# Design review: a helical minibinder against a PemK/MazF family toxin

The starting design is a 93-residue minibinder that lays two helices across a type II toxin-antitoxin system PemK/MazF family toxin from the Rhizobium/Agrobacterium group. Every structure and change in binding described here is computed, not measured.

Target sequence: MGKAVKFRRGDMGTAAFQGDLGKPRPAVILHADEFIDYHTTLLMCPLTTFLADSPIFRPTIHPSADNGLSVTSQIMVDKMTHLKKTALRQVIGHLNDDEMQLLEAAVITMIGLRRSVLPVTRIQ

Starting binder sequence: GEELTEEQKEALKKQEKKYKSYVKKSADALLAAVGLELQRELEDFKAQGGKTEEEIAALDAQLQAQLEEFRAFLERFVRKQKKKIKEHFKKLQ

Co-folded model of the target and the binder:
């Protein structure tokens, strides 16, 4: 009944995060595709246009028609969180394979899974 | 089309350079972090005890190969992003 928004891992959406006074910002979905339909929340990372000079866990992504960004941004892997699907306003784009690979390497490093998983090359 | 002033052209060039720098800096930081984790993995392996010099050298070589593959990926990614940044700012001129 009614139309359903289909989310995919790597989708760029807009969402309001706690502590942002309700202002939406871009966010990328990390949630595994096979679990998205079974959960009411999505695991994701917000993006920022305030670029850090040496951002260990903040990959820098240039805007493109495909990813939906209008300004060069950093994915804040260090602020990974979950949000209700209803907090995600709309999908504005999707990360390409290289952008997703960079994000995944940062996530693996940040959460300490490096020992069990090769970096980017095993994901490709 | 409308022509930009020399001041506007200079500001765009500075912004382009700044964005290219951020892409490179984020890649360098991630590479350094991965390198530290791989070195820690090697040190943990040594600390287990009972490892031969050959086993240690084999793991070290494997980890260095992984790091080099990742470094090569990051180099290509940064190059692609810098090209897209250049094309974006060319359109703004």
């Amino acid at each position: 009944m009614g139309k359903a928004v289909k989310f995919r891992r790597g989708d760029m959406g807009t969402a309001a995060f706690q502590g942002d006074l309700g202002k939406p910002r871009p966010a990328v979905i990390l949630h595994a595709d096979e679990f998205i339909d079974y959960h009411t929340t999505l695991l994701m990372c917000p993006l920022t246009t305030f670029l850090a000079d040496s951002p260990i866990f903040r990959p820098t992504i240039h805007p493109s028609a495909d990813n939906g960004l209008s300004v060069t941004s950093q994915i804040m892997v260090d602020k990974m969180t979950h949000l209700k699907k209803t907090a995600l306003r709309q999908v504005i784009g999707h990360l390409n394979d290289d952008e997703m690979q960079l994000l995944e390497a940062a996530v693996i490093t940040m959460i300490g899974l490096r020992r069990s998983v090769l970096p980017v090359t095993r994901i490709q | 089309g409308e022509e930009l002033t020399e001041e506007q052209k200079e500001a765009l060039k500075k912004q382009e350079k700044k964005y290219k720098s951020y892409v490179k800096k984020s890649a360098d930081a991630l590479l350094a972090a991965v390198g530290l984790e791989l070195q820690r993995e090697l040190e943990d392996f040594k600390a287990q005890g009972g490892k031969t010099e050959e086993e240690i050298a084999a793991l070290d070589a494997q980890l260095q190969a992984q790091l080099e593959e990742f470094r090569a990926f990051l180099e290509r990614f940064v190059r692609k992003q810098k090209k897209k940044i250049k094309e974006h700012f060319k359109k703004l001129q």

On the binder's first helix, Tyr19 through Ala29 follow a target loop that includes Leu51 through Thr60. Binder Leu30 rests on the target helix bearing Ala105 and Ala106, and a largely acidic stretch beyond it faces target Arg114 and Arg115. The second helix runs back alongside, setting binder Phe70, Phe73 and Phe77 against the target helix and ending near target His62.

Each round tests a mutation on the incumbent, the best design so far.

## Round 1: S26E

The S26E mutation is predicted to leave the binder far less able to bind the target. Binder Ser26, on the first helix, sits against target Pro55 and Pro59 and hydrogen-bonds to both the backbone and side chain of target Thr60. With glutamate, the complex cannot be modelled reliably. A long, charged side chain probably does not fit where a small hydroxyl meets the loop so closely.

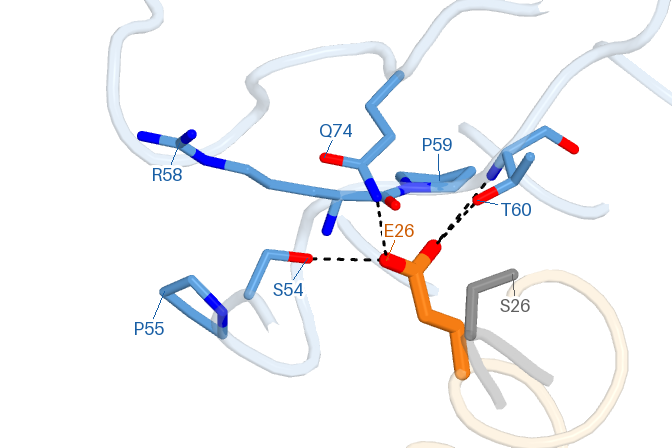
S26E near target Pro55, Pro59 and Thr60, with the old side chain in gray, the new one in orange and target residues in blue. Throughout, dashed lines are the polar contacts of just the one model drawn; a bond that most other predictions lack is treated as absent in the text.

## Round 2: L30V

With L30V installed, the design is expected to be an inferior binder. Leucine at this first-helix position reaches target Ala105 and Ala106, whereas the valine variant has no dependable placement. Valine is shorter and less suited to a helix, and either property could loosen the fit.

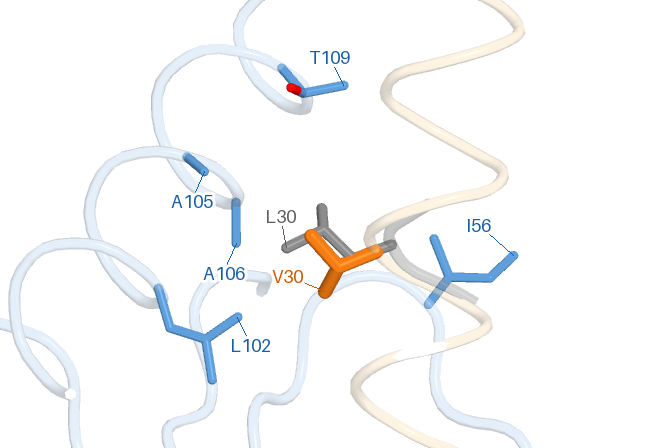
L30V beside target Leu102, Ala105 and Ala106.

## Round 3: L74H

Following L74H, the binder is predicted to bind more strongly, and this variant becomes the incumbent. Binder Leu74, on the second helix, only grazes target Leu102, and histidine makes no consistent target contact at this stage. Elsewhere, binder His88 gains a hydrogen bond to target His62, while binder Ser26 and Lys84 lose their packing on target Pro59 and His62, respectively. These shifts do not clearly explain the gain.

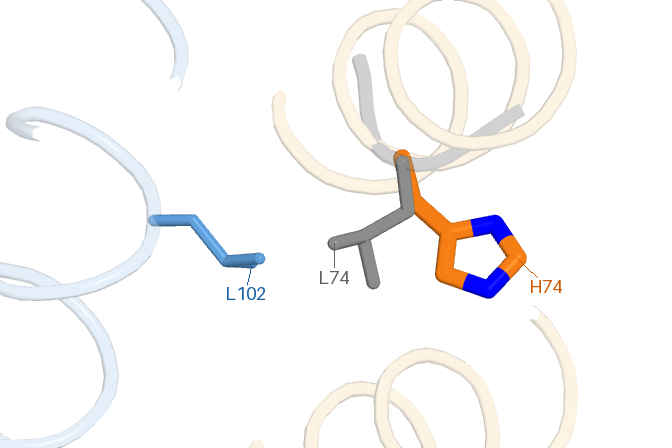
L74H next to target Leu102.

## Round 4: S26T

The S26T variant is modelled as less able to bind than the incumbent. Threonine keeps serine's hydrogen bonds to target Thr60 and its contact with target Pro55, and also meets target Arg58. No lost contact accounts for the decline. Taken with S26E, it suggests a tight site where even an added methyl group is unwelcome.

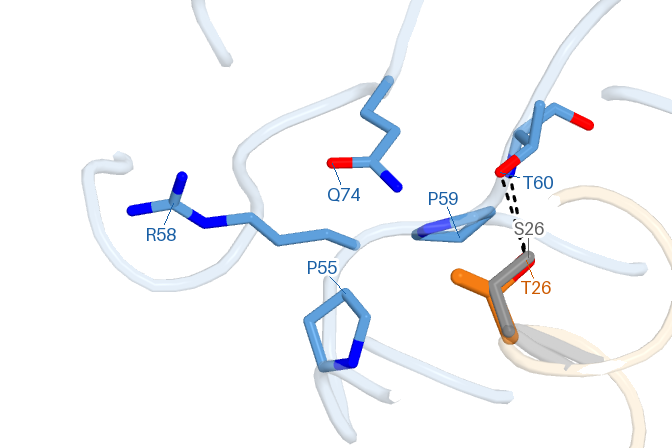
S26T among target Pro55, Arg58 and Thr60.

## Round 5: V34Y

With V34Y in place, the prediction is for a poorer binder. Binder Val34, on the first helix, lightly brushes target Thr109, while tyrosine lies against target Arg114. The ring may intrude on an arginine that binder Glu37 and Leu38 already engage, so an added contact need not be a useful one.

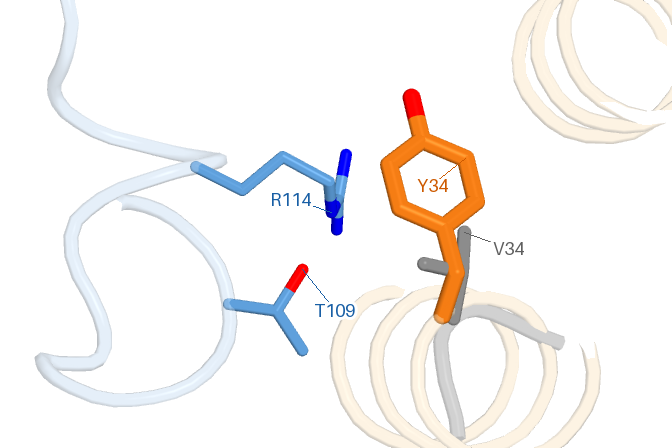
V34Y with target Thr109 and Arg114.

## Round 6: K80L

After K80L, computed binding is weaker. Binder Lys80, on the second helix, forms a salt bridge with target Asp98, and leucine finds no lasting contact in its place. Binder Arg76 takes up a bridge to that aspartate, and binder Leu30 gains contact with target Phe57, but these apparently do not make up for the lysine.

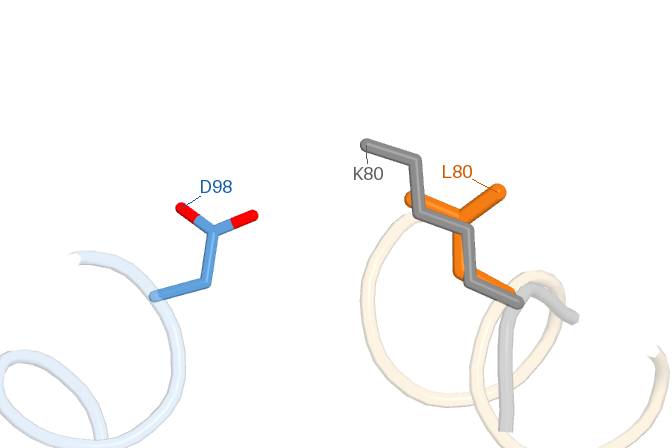
K80L opposite target Asp98.

## Round 7: V23T

V23T is expected to leave the binder less able to hold the target. Binder Val23, on the first helix, presses against target Thr60, which threonine scarcely reaches. The hydrogen bond from binder His88 to target His62 also disappears. Since valine and threonine are similar in shape, the likely cost is trading a nonpolar methyl for a hydroxyl.

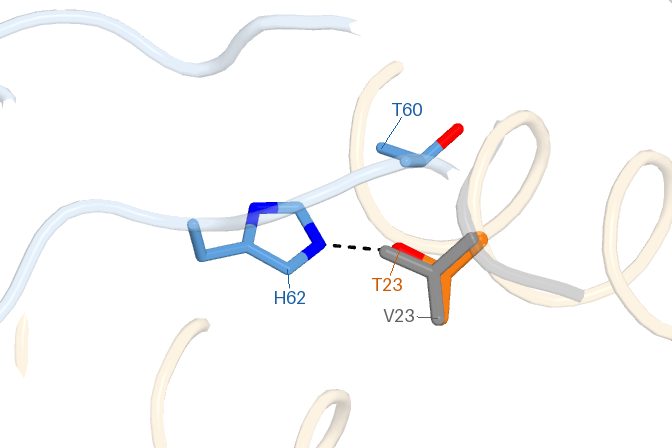
V23T near target Thr60 and His62.

## Round 8: L30W

With L30W installed, the design is predicted to be a far inferior binder. In the incumbent, binder Leu30 nestles among target Leu102, Ala105 and Ala106. The tryptophan variant yields no trustworthy arrangement on the target, plausibly because its large ring system holds the helices apart.

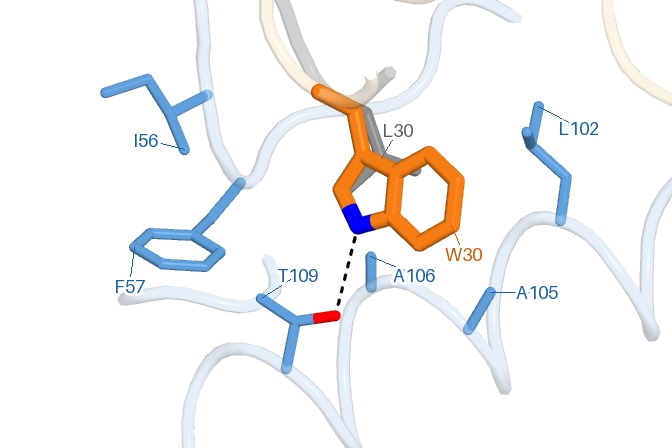
L30W amid target Phe57, Leu102, Ala105 and Ala106.

## Round 9: A29M

Following A29M, the binder is modelled to bind about as strongly as before, so alanine stays. Binder Ala29, on the first helix, touches target Ile56, and methionine extends that contact to target Ser54 and Pro55. Binder Leu30 and Ala33 also pick up target Phe57, and binder Val34 settles on target Thr109, while binder His88 loses its hydrogen bond to target His62. The broader footprint brings no evident net benefit.

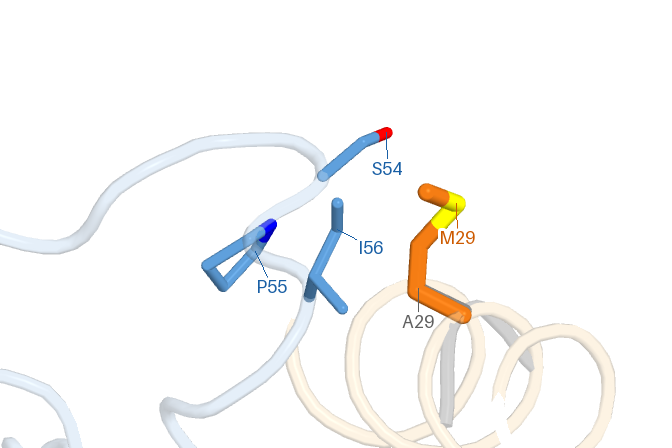
A29M along target Ser54, Pro55 and Ile56.

## Round 10: L38M

The L38M variant is predicted to be better able to bind the target, and the mutation joins L74H in the incumbent. Both leucine and methionine at this first-helix position lie against target Arg114, so the contacts alone do not explain the improvement. Unbranched, flexible methionine may conform better to the long arginine side chain.

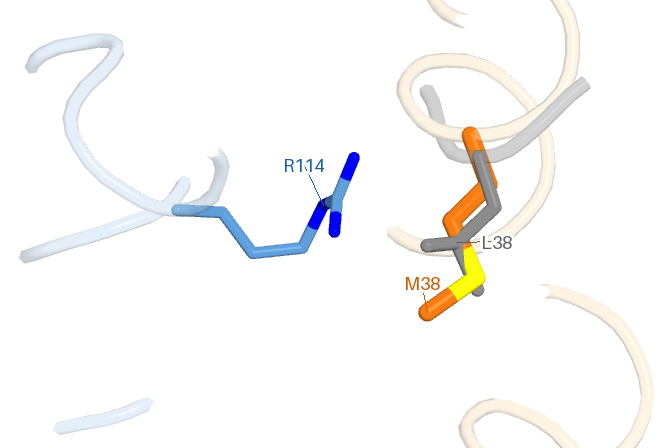
L38M beside target Arg114.

## Round 11: E37S

With E37S installed, the design is expected to be a roughly equivalent binder, and the incumbent stands. Binder Glu37, on the first helix, rests on target Arg114 and forms salt bridges with it and with target Arg115. Serine still touches Arg114 and hydrogen-bonds to it. Binder Ala33 gains contact with target Phe57, while the hydrogen bond between binder His88 and target His62 is lost. Serine's hydrogen bonds may offset the missing charge pairs.

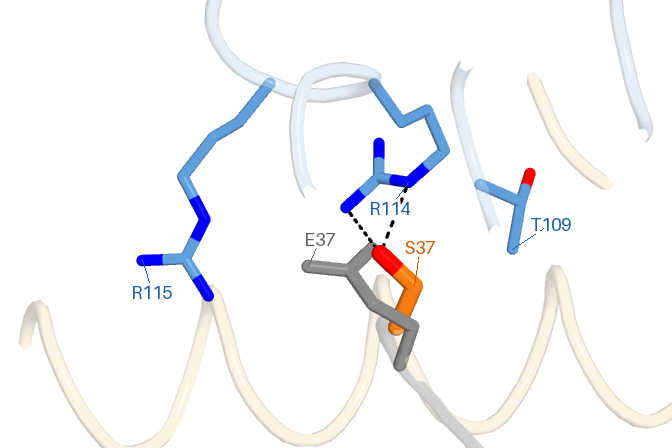
E37S facing target Arg114 and Arg115.

## Round 12: L30Y

After L30Y, predicted binding is far weaker. Binder Leu30 now contacts target Phe57, Leu102, Ala105 and Ala106, and the tyrosine variant cannot be placed with any certainty. With valine and tryptophan also disfavored, this hydrophobic pocket seems to need leucine's reach and to tolerate extra bulk especially poorly.

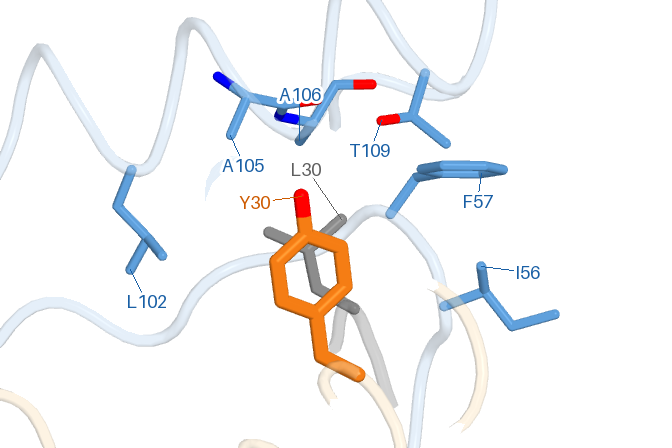
L30Y laid onto the earlier design's pose, with target Phe57, Leu102, Ala105 and Ala106.

## Round 13: V34T

V34T is computed to leave the binder much less able to bind. Binder Val34 makes only glancing contact with target Thr109 and Arg114, yet threonine leaves the binding arrangement unresolved. Such light contacts do not explain so large a loss. Together with V34Y, the result suggests a partly buried position that needs to be both compact and nonpolar.

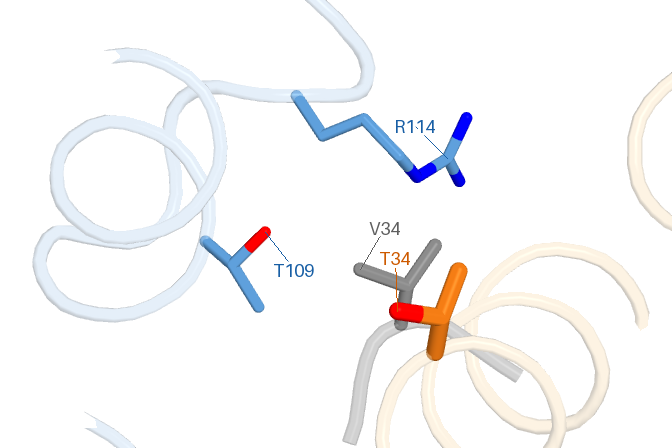
V34T overlaid on the earlier design's pose, near target Thr109 and Arg114.

## Round 14: H88E

With H88E in place, the binder is predicted to be about equivalent, and histidine is retained. Binder His88, late in the second helix, leans on target His62 and hydrogen-bonds to it, whereas glutamate hardly meets it. At the other end of the interface, binder Leu63 gains contact with target Val120, and binder Gln66 hydrogen-bonds to the backbone of target Leu118, which may compensate.

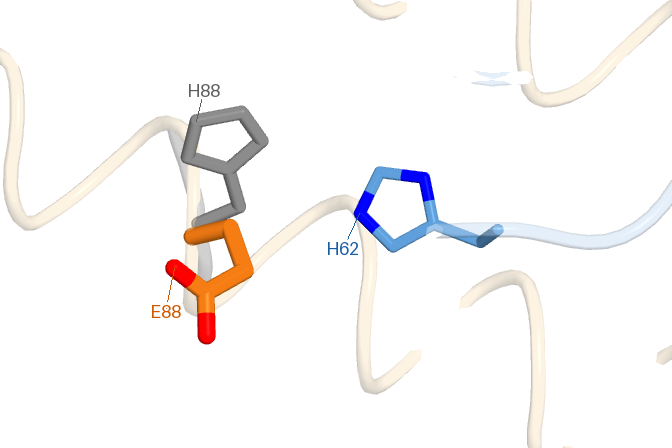
H88E next to target His62.

## Round 15: F77L

Following F77L, the binder is expected to bind more weakly. Binder Phe77, on the second helix, spans target Asp98, Glu99 and Leu102. Leucine gives up Glu99, and binder Leu30 loses target Leu102. The first helix gains contacts with target Asp53, Phe57 and Pro59, but these appear not to replace the ring's broad coverage of the target helix.

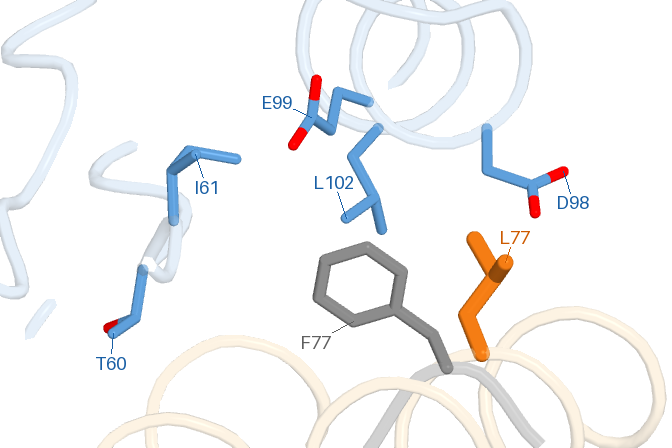
F77L against target Asp98, Glu99 and Leu102.

## Round 16: F73L

The F73L variant is predicted to be far better able to bind, and it becomes the incumbent. Binder Phe73, a helical turn from Phe77, contacts target Asp98, Gln101 and Leu102, and leucine keeps the latter two. Binder Leu63 now meets target Val120, and binder Gln66 hydrogen-bonds to target Arg114 and the backbone of target Leu118. Binder Leu30 lets go of target Ala105, and binder Phe77 of target Asp98.

The smaller side chain may let the second helix seat better against the target's C-terminal segment. The same substitution thus has opposite predicted effects on adjacent turns.

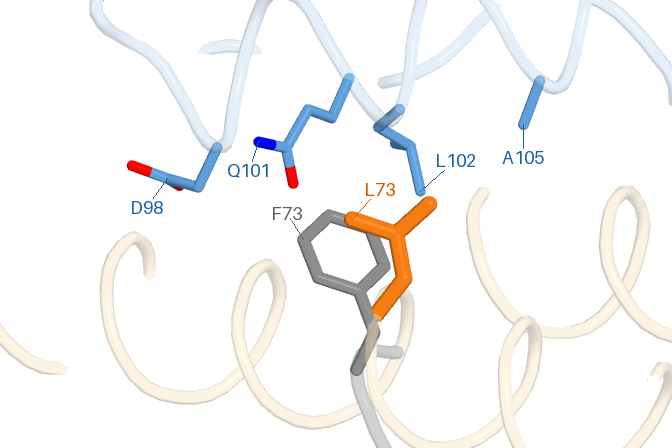
F73L by target Asp98, Gln101 and Leu102.

## Round 17: H88E

With H88E installed on the incumbent carrying F73L, the model again indicates a comparable binder, so the mutation is not kept. This time glutamate preserves a hydrogen bond to target His62, though it lacks histidine's packing. Both tests suggest that this peripheral contact contributes little.

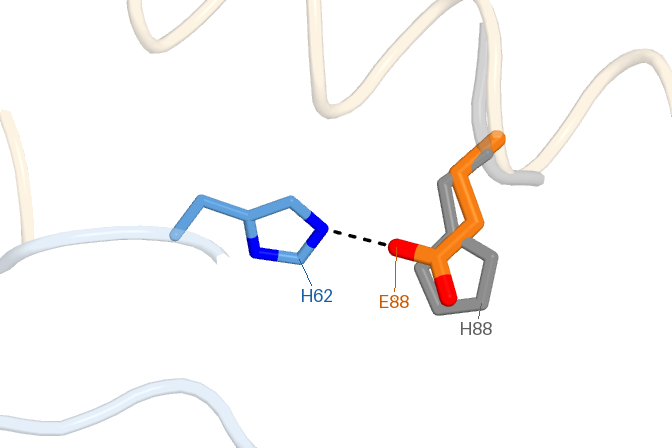
H88E alongside target His62.

## The design carrying L38M/F73L/L74H

The best design of the series is L38M/F73L/L74H. It ranks far above the start in predicted binding, and its interface is modelled with confidence. In this complex, binder His74 joins Leu30, Leu73 and Phe77 around target Leu102.

Final binder sequence: GEELTEEQKEALKKQEKKYKSYVKKSADALLAAVGLEMQRELEDFKAQGGKTEEEIAALDAQLQAQLEEFRALHERFVRKQKKKIKEHFKKLQ

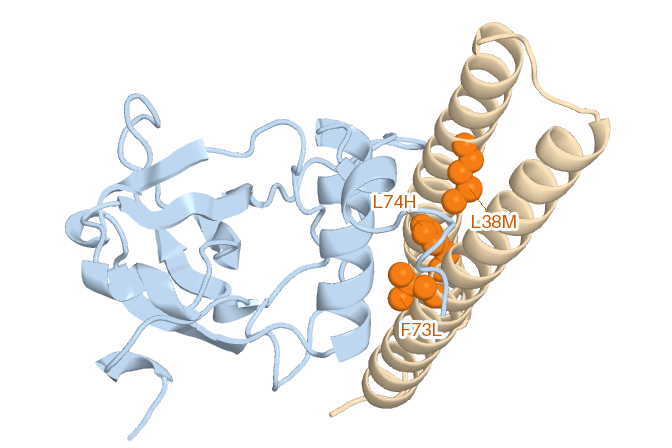
The whole final complex, with the target in pale blue, the binder in pale orange and the L38M/F73L/L74H side chains as orange spheres.

## What this target wants from a binder

Along the target loop, the predictions favor a small serine at binder position 26 to hydrogen-bond with target Thr60, and a nonpolar valine at 23 to pack against it. Around target Leu102, they favor closely sized hydrophobic side chains: leucine at binder positions 30 and 73, and phenylalanine at 77. Histidine is preferred to leucine at binder position 74, for unclear reasons.

Near target Arg114, the preferred binder residues are compact valine at 34 and flexible methionine at 38, while lysine at 80 suits target Asp98. Binder positions 29, 37 and 88 tolerate the alternatives tried, with no predicted gain.

On the binder, the predictions disfavor added bulk at 26, 30 or 34, smaller side chains at 30 or 77, a hydroxyl in place of a valine methyl at 23 or 34, and swapping the charge at 80 for leucine.